# Nanobody substitutions against a TetR family regulator

The target was a TetR family transcriptional regulator from Gammaproteobacteria.

Target sequence: MSMRARQDAEKQERRASILDAAERVFFAKGYDRATMDDIARQAKLSRGLLYVYFRDKQDILASIVLRAAESLRQRFRDTDRAELRGIDRIEAMGLNYLAFSIEEPNYFDVLTRAASDWLQADTLKDMNAIQICTGEVMDIMVRAINDGLADNSIDPQQVRNPLETALYLRGALHGVIMLTRNFVHRPEELHNVAPASLVEYTICTLSNSIRQR

Starting nanobody, numbered sequentially along the chain: QVKLEESGGGSVQTGGSLRLTCAASGRTRNVFVMGWFRQAPGKEREFVSGIQLLFGSTGYADSVKGRFTISRDNAKNTVDLQMNSLKPEDTAIYYCAAGQPASAYLTEDRVLYWGQGTQVTVSS

In silico complex, binder last:
């Protein structure tokens, strides 16, 4: 390993350590209240050294959003199994999205906030890497739909446009997951429908809506 | 990859009980159903029971309903099959199976991972 390669690896390790500290601060205090001083203290670094790696809090947030998007992308890659029919891959991706929301709740929240708040407010600065990552997730879904049309597991009469179908399925499932999360402490707002039962129904109903009979 | 390891097989007399355990290791985060199939000599492998790991719903073949109970252990990444009131017709190699469908009723075409199998023998 050359001297330059070793120095680059050390910088990447330190950068990752700073992001780990920043995540702890952001997930504990919220992005709006977190400061660069908080992050430096958590990372056990001077402010000066922290600014060598990140210009401001917004740069750090963009890197955390990218990490969250990469985590979701890896989950979708892991369920994109060539031995399964297209419809079965779509169903597995729905289950995987639910599992992501349960197992990585902070990253799920970060992606939700990025889509609704931070992108619209121009808070995020490193948009290209994030967009490439989320685009790949959509490409995996569209490929599964196209493969399902080709293998006769998906009904062509129910798919006007594979990209529109992918967006619809994502939006519908995301909305139901958010509904159950928003009312976790107010079960009467769901009319005492069990949250897990509602999400199971949703995944099955969405999958069946495009399934070839 | 996911590895499935069965344990708890053996020999019992008619009316006895056995408990099978399947332990999953490796990249298990994308496994959504675990269950059991069995194959008696000269017969095709058949579904026995399954459990959906996200929803907790369970499935049973008609031939074992009321006698077998499938359960999961959240901490150990294991699935157990409690087999009560065993009959000679339950004699088979029992295979743990895992896949990604929403239904606890797993079919062979949706199984992604198989265990090596464990022998269950029920004598009269």
């Amino acid at each position: 390993m050359s001297m330059r390669a070793r120095q680059d690896a050390e910088k990447q390790e330190r950068r990752a350590s700073i992001l780990d500290a920043a995540e702890r601060v952001f997930f504990a205090k919220g992005y709006d209240r977190a400061t660069m001083d908080d992050i430096a203290r958590q990372a056990k670094l001077s402010r000066g050294l922290l600014y060598v790696y990140f210009r401001d809090k917004q740069d750090i947030l963009a890197s955390i959003v990218l990490r969250a998007a990469e985590s979701l992308r890896q989950r979708f890659r892991d369920t994109d199994r060539a031995e399964l029919r297209g419809i079965d891959r779509i169903e597995a991706m729905g289950l995987n999205y639910l599992a992501f929301s349960i197992e990585e709740p902070n990253y799920f929240d970060v992606l939700t906030r990025a889509a609704s708040d931070w992108l619209q407010a121009d808070t995020l600065k490193d948009m290209n890497a994030i967009q490439i990552c989320t685009g790949e997730v959509m490409d995996i879904m569209v490929r599964a739909i196209n493969d399902g049309l080709a293998d006769n597991s998906i009904d062509p009469q129910q798919v006007r446009n594979p990209l529109e179908t992918a967006l619809y399925l994502r939006g519908a499932l995301h909305g139901v997951i958010m509904l159950t999360r928003n009312f976790v402490h107010r079960p009467e707002e769901l009319h005492n429908v069990a949250p897990a039962s509602l999400v199971e129904y949703t995944i099955c109903t969405l999958s069946n809506s495009i399934r070839q009979r | 990859q996911v590895k499935l390891e069965e344990s708890g097989g053996g020999s019992v007399q008619t009316g006895g009980s056995l408990r099978l355990t399947c332990a999953a290791s490796g990249r298990t985060r994308n496994v959504f159903v675990m269950g059991w199939f069995r194959q008696a000599p000269g017969k095709e492998r058949e579904f026995v029971s399954g459990i959906q790991l996200l929803f907790g719903s369970t499935g049973y073949a008609d031939s074992v309903k009321g006698r077998f109970t499938i359960s999961r252990d959240n901490a150990k990444n294991t699935v157990d099959l409690q087999m009560n009131s065993l009959k000679p017709e339950d004699t088979a190699i029992y295979y743990c199976a895992a896949g990604q469908p929403a239904s606890a009723y797993l079919t062979e075409d949706r199984v992604l991972y198989w265990g090596q199998g464990t022998q269950v023998t029920v004598s009269s």

All structures and effects on binding described here were computational predictions, not measurements.

## Leu112Val

Leu112Val in CDR3 gave a far poorer predicted binder than the starting design. Leucine had rested against the target's loop residues Arg81, Glu83 and Leu84, whereas the candidate could not be placed reliably. The shorter valine may have lacked the reach to fill this site.

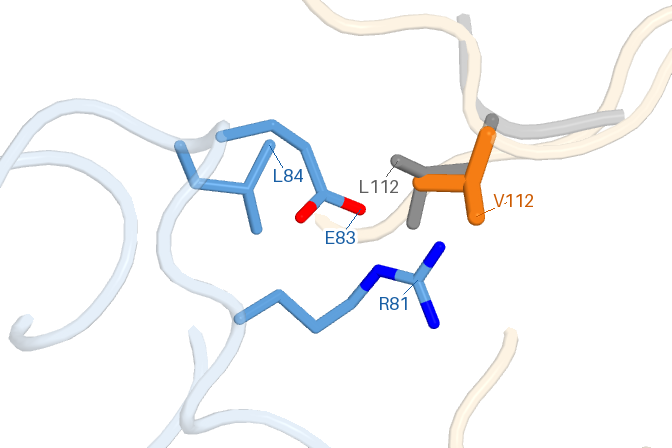
Leu112Val beside target Arg81, Glu83 and Leu84, with the old side chain gray, the new one orange and target residues blue. Throughout, dashed lines are the polar contacts of just the one model drawn; the text counts only contacts that most of the models share.

## Val33Ala and Gln52Asn

The predicted effect of Val33Ala with Gln52Asn was negative. Position 33 made no consistent target contact in either form. In CDR2, Gln52 had grazed target Leu95, and Asn52 instead formed a hydrogen bond to Glu200. However, the nanobody shifted, separating its Phe55 from Leu95 and its Gln100 from Ala92, and breaking the backbone hydrogen bond from its Ala102 to Glu91. These losses apparently outweighed the gains.

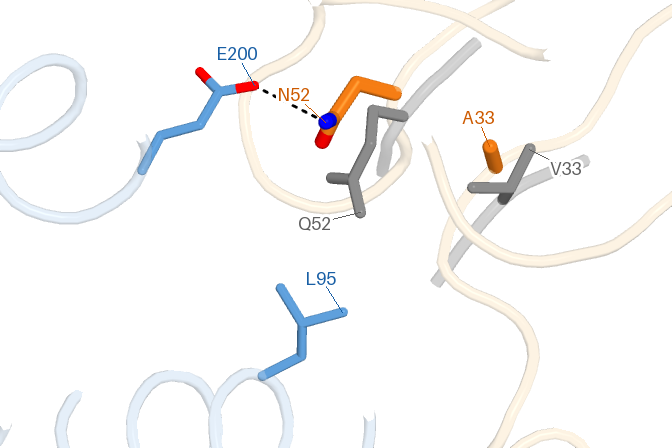
Gln52Asn and Val33Ala, shown with target Leu95 and Glu200.

## Ser57Tyr, Gln100Glu, Arg110Val and Leu112Ala

Combining Ser57Tyr, Gln100Glu, Arg110Val and Leu112Ala had a strongly negative predicted effect. Ser57 had only brushed target Glu200, but Gln100 had packed against Thr79 and Ala92, Arg110 had formed a salt bridge with Asp88, and Leu112 had covered the loop. No dependable pose remained, and the responsibility could not be divided among the substitutions.

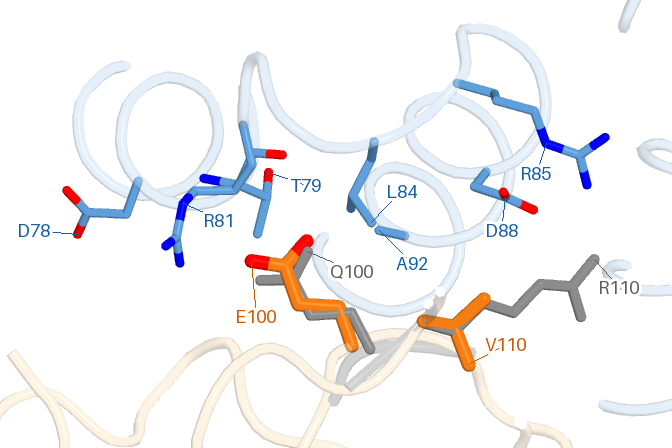
Gln100Glu and Arg110Val overlaid on the earlier pose, near target Thr79, Asp88 and Ala92.

## Phe32Leu

With Phe32Leu in CDR1, the nanobody was a much poorer predicted binder. The phenyl ring had lain against Leu95 and Asn96 on a target helix, and the candidate's placement was uncertain. Hydrophobicity alone seemed insufficient here, perhaps because leucine lacks the ring's broad, flat face.

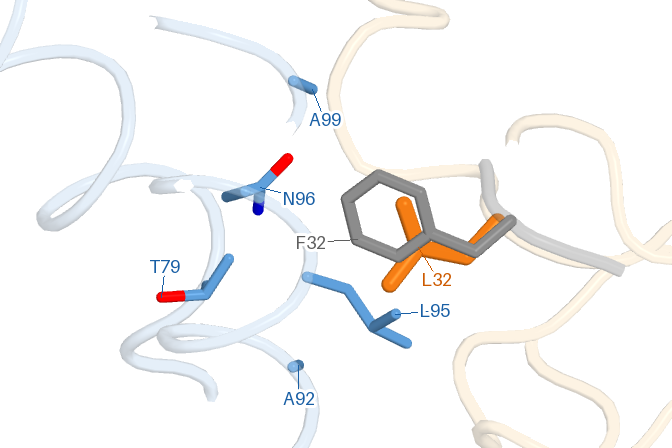
Phe32Leu near target Thr79, Leu95 and Asn96.

## Phe55Ile

The predicted effect of Phe55Ile in CDR2 was strongly negative. Phe55 had spanned target Leu95, Leu98 and Glu200, and no reliable complex emerged with isoleucine. A smaller, branched side chain probably could not cover this largely nonpolar patch.

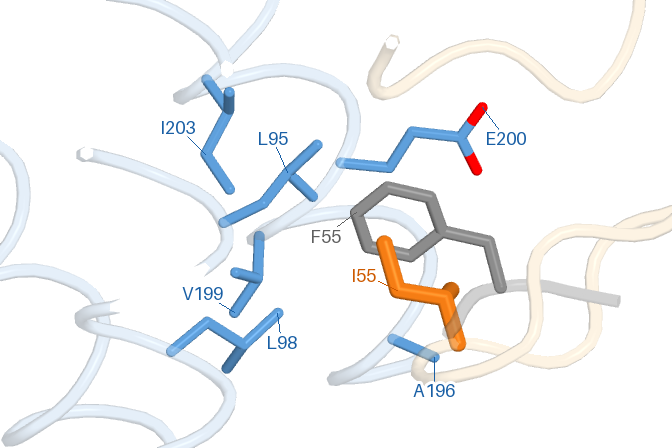
Phe55Ile among target Leu95, Leu98 and Glu200.

## Arg29Gly, Phe32His, Phe55Ile and Arg110His

The candidate carrying Arg29Gly, Phe32His, Phe55Ile and Arg110His was a far poorer predicted binder. It replaced both interface phenylalanines and the arginines that had paired with target Asp78 and Asp88, and its binding mode was unresolved. Phe55Ile alone had produced a similar result, so little could be inferred about the other substitutions.

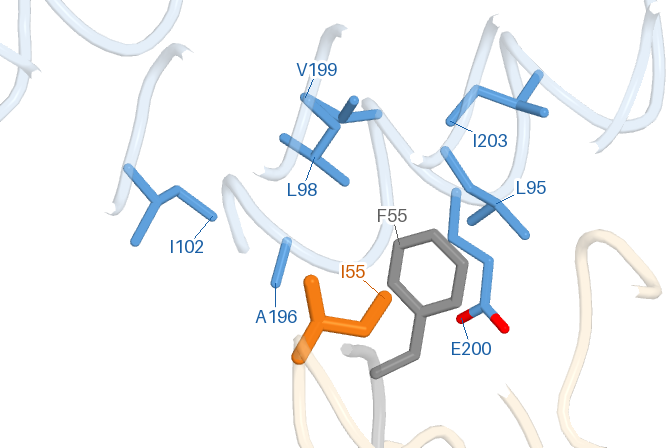
Phe55Ile in the combined candidate, near target Leu95, Leu98 and Glu200.

## Gln100Asp

Gln100Asp in CDR3 had an essentially neutral predicted effect. Glutamine's packing against target Thr79 and Ala92 gave way to a salt bridge with Arg81, while the nanobody's Leu112 lost contact with Glu83 and Leu84. Gains and losses appeared to cancel, and the starting sequence remained the best design so far.

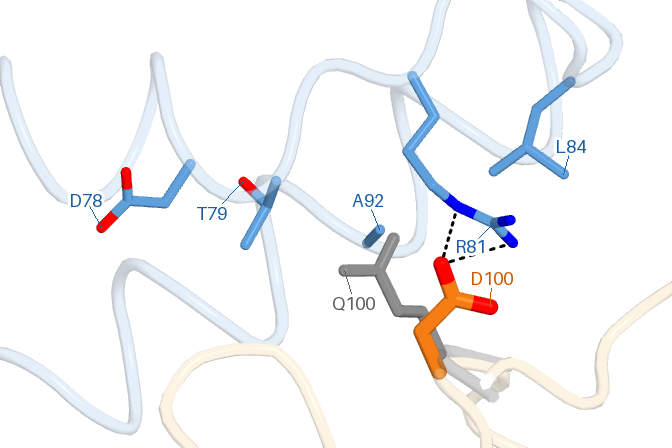
Gln100Asp near target Thr79, Arg81 and Ala92.

## Asn30Ser and Pro101Ser

Asn30Ser together with Pro101Ser produced a better predicted binder, which became the best design so far. In CDR1, Asn30 had packed against target Asp78 and Thr79 and hydrogen-bonded to Asp78, whereas serine only skimmed them. In CDR3, position 101 lightly touched Glu91 and Leu95 both before and after. The contacts did not explain the improvement, and neither substitution was tested alone.

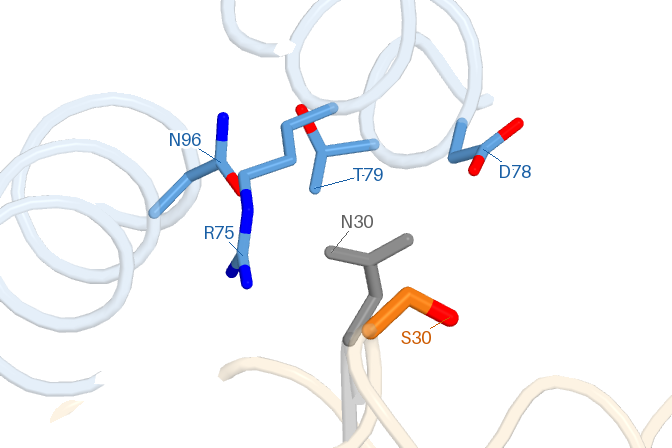
Asn30Ser near target Asp78 and Thr79.

## Arg29Tyr

Adding Arg29Tyr in CDR1 had a positive predicted effect, and the substitution was carried forward. In the preceding design, Arg29 had formed salt bridges with target Glu103 and Glu104 but had also pressed against the like-charged Arg75. Tyrosine packed against Asp78 and hydrogen-bonded to it, and the nanobody's Arg110 gained a salt bridge with Glu91. A neutral ring with a hydroxyl plausibly suited this surface of mixed charge by pairing with the acid without repelling the arginine.

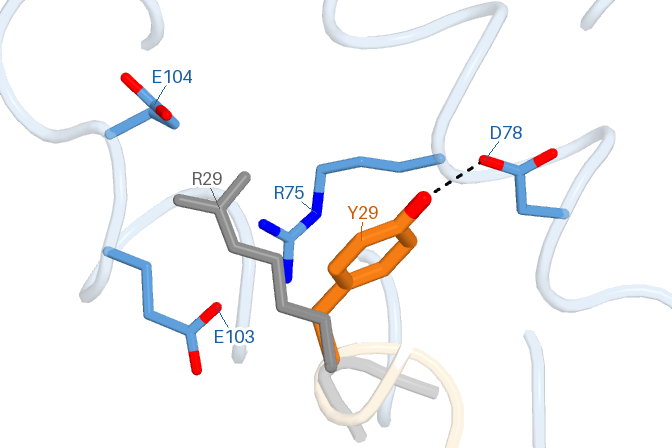
Arg29Tyr among target Arg75, Asp78, Glu103 and Glu104.

## Ser101Asp, Ala102His, Tyr105Thr and Tyr113Asp

The CDR3 substitutions Ser101Asp, Ala102His, Tyr105Thr and Tyr113Asp together yielded a better predicted binder, and all were retained. His102 kept alanine's backbone hydrogen bond to target Glu91, added another through its side chain, and packed against Cys204 in place of Leu95. Asp113 turned tyrosine's hydrogen bond with Arg81 into a salt bridge, and the neighboring Leu112 gained a backbone hydrogen bond to that same arginine.

Position 105 had no persistent target contact. Asp101 placed a negative charge near Glu91, and the nanobody's Arg110 lost its salt bridge to that residue, so the net gain may have concealed some costs.

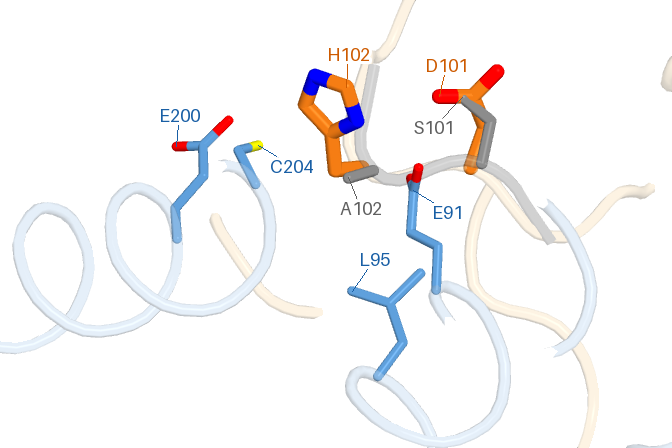
Ala102His and Ser101Asp near target Glu91, Leu95 and Cys204.

## Tyr29Phe and Leu112Val

Tyr29Phe with Leu112Val was a poorer predicted binder than the best design so far. Phe29 preserved the packing against target Arg75 and Asp78 but had no hydroxyl to bond with Asp78. Val112 still engaged Arg81 and Leu84 but no longer reached Glu83. Either loss could have contributed. Unlike in the starting design, valine here was compatible with a defined pose, possibly because the intervening substitutions gave more support.

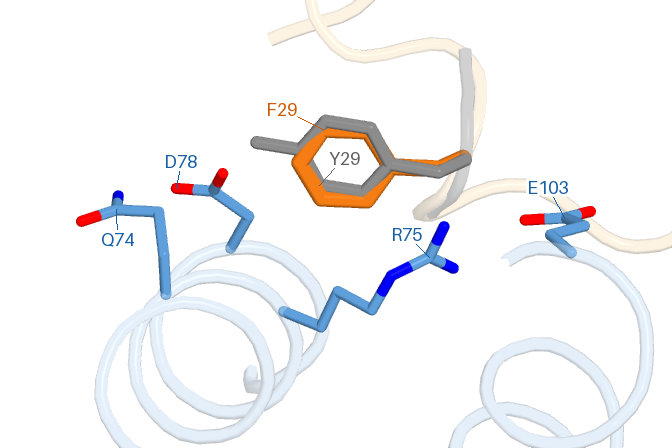
Tyr29Phe beside target Arg75 and Asp78.

## Asp113Tyr

The predicted effect of the reversion Asp113Tyr was negative. The salt bridge with target Arg81 became a hydrogen bond again, and the backbone hydrogen bonds from nanobody His102 to Glu91 and from Leu112 to Arg81 disappeared. This candidate isolated the value of Asp113, which was kept, and suggested that its charge pairing helped seat CDR3 as a whole.

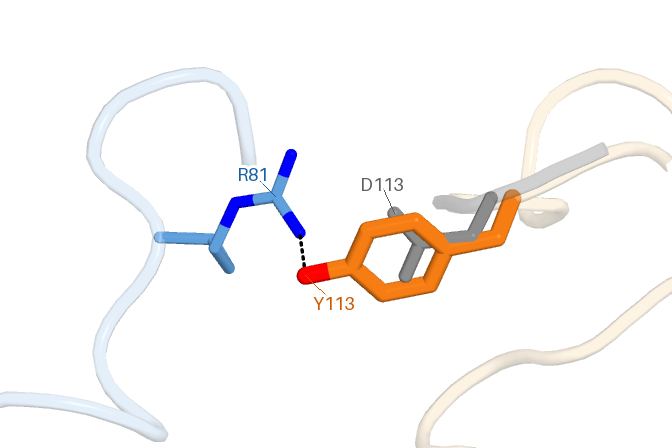
Asp113Tyr beside target Arg81.

## Leu54Ile, Phe55Tyr, Leu112Gly and Asp113Thr

Leu54Ile, Phe55Tyr, Leu112Gly and Asp113Thr in combination made a much poorer predicted binder. Leu54 and Phe55 had jointly covered target Leu95, Leu98, Ala99, Ala196 and Glu200, while Leu112 and Asp113 had held the Arg81 loop. With both regions altered, the candidate had no trustworthy placement, and the individual effects were unknown.

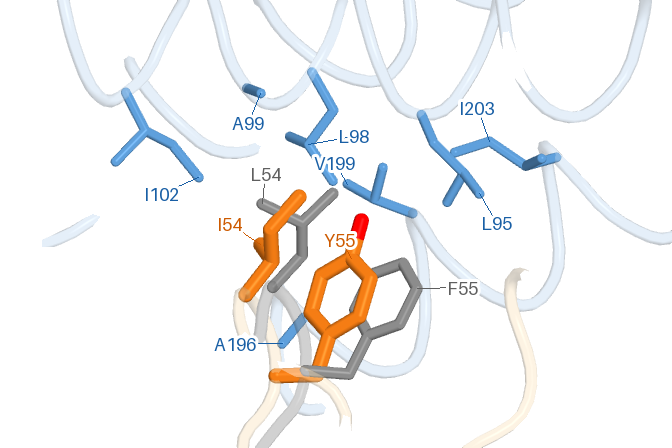
Phe55Tyr and Leu54Ile overlaid on the earlier pose, near target Leu95, Leu98, Ala99 and Ala196.

## Arg27Lys, Phe32Val, Gln100Ser and Leu112Ile

For Arg27Lys, Phe32Val, Gln100Ser and Leu112Ile, the joint predicted effect was strongly negative. Arg27 had formed a salt bridge with target Asp78, and Gln100 a hydrogen bond to the Thr79 backbone. Lysine and isoleucine kept the charge and size, respectively, of the residues they replaced, but valine and serine were much smaller. No convincing pose was found. Loss of the Phe32 ring was a plausible contributor, given the result for Phe32Leu.

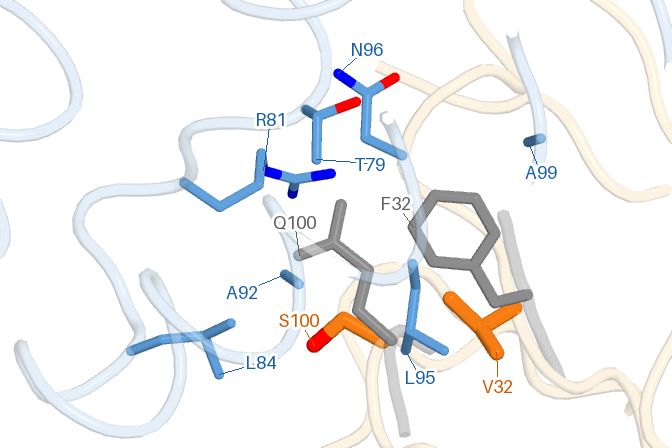
Phe32Val and Gln100Ser overlaid on the earlier pose, near target Thr79, Ala92, Leu95 and Asn96.

## Leu112Gly

Leu112Gly alone gave a far poorer predicted binder, with no well-defined complex. Glycine removed the side chain that had packed against target Arg81, Glu83 and Leu84, and may also have loosened the backbone that bonded to Arg81. Together with the valine results, this suggested that the site needed leucine's bulk and reach.

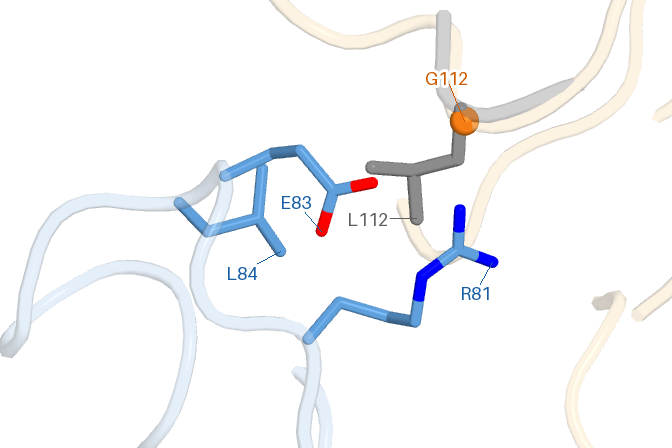
Leu112Gly overlaid on the earlier pose, beside target Arg81, Glu83 and Leu84.

## Arg27Tyr, Tyr29Arg, Gln100Asn and His102Tyr

A strongly negative predicted effect followed Arg27Tyr, Tyr29Arg, Gln100Asn and His102Tyr. These replaced both CDR1 residues that had bonded to target Asp78, shortened the side chain that reached Thr79, and enlarged the ring at Glu91 and Cys204. The candidate could not be positioned with confidence. Arginine had already proved less favorable than tyrosine at position 29, but its share here was undetermined.

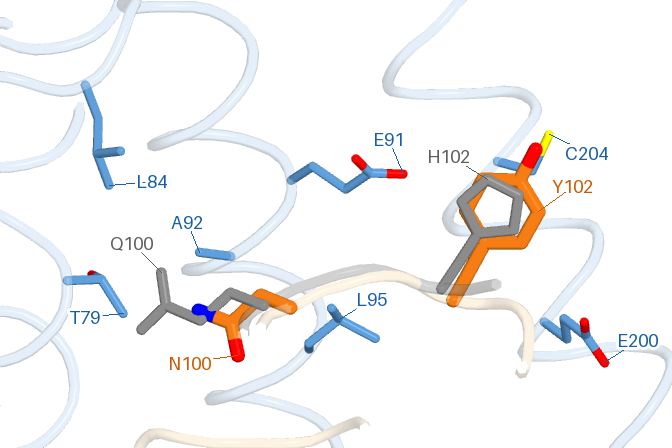
His102Tyr and Gln100Asn near target Thr79, Glu91, Ala92 and Cys204.

## Final design and target preferences

The best design overall carried Arg29Tyr, Asn30Ser, Pro101Asp, Ala102His, Tyr105Thr and Tyr113Asp. It was a far better predicted binder than the starting nanobody, and its interface was modelled with confidence.

Final sequence: QVKLEESGGGSVQTGGSLRLTCAASGRTYSVFVMGWFRQAPGKEREFVSGIQLLFGSTGYADSVKGRFTISRDNAKNTVDLQMNSLKPEDTAIYYCAAGQDHSATLTEDRVLDWGQGTQVTVSS

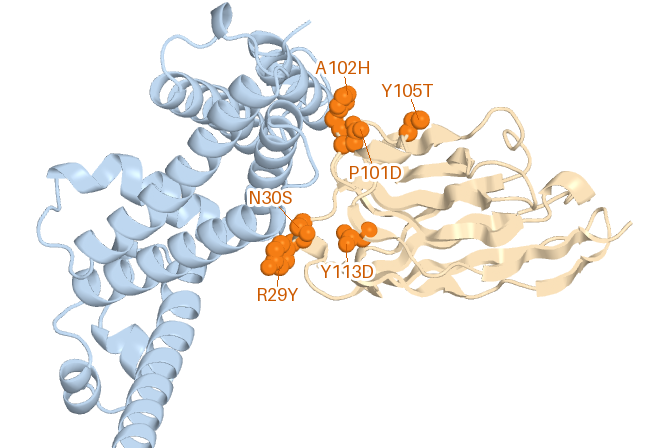
The final complex, with the target pale blue, the nanobody pale orange and side chains that differ from the start as orange spheres.

The predictions favored a hydrophobic center, with nanobody Phe32 and Phe55, alongside Leu54, covering the target helix around Leu95. At the target's Arg81 loop, they favored leucine at nanobody position 112 for packing and aspartate at 113 for a salt bridge. Near Arg75 and Asp78, tyrosine was preferred to arginine at position 29.

The favored design also paired nanobody Arg27 with target Asp78, Gln100 with the Thr79 backbone, His102 with Glu91, and Arg110 with Asp88. Aspartate had been about equivalent at position 100 in the starting design, and the other three pairings were never tested singly.

The predictions argued against replacing either phenylalanine with an aliphatic residue, shortening Leu112, removing the charge at 113, or accepting a new polar bond at the expense of established packing.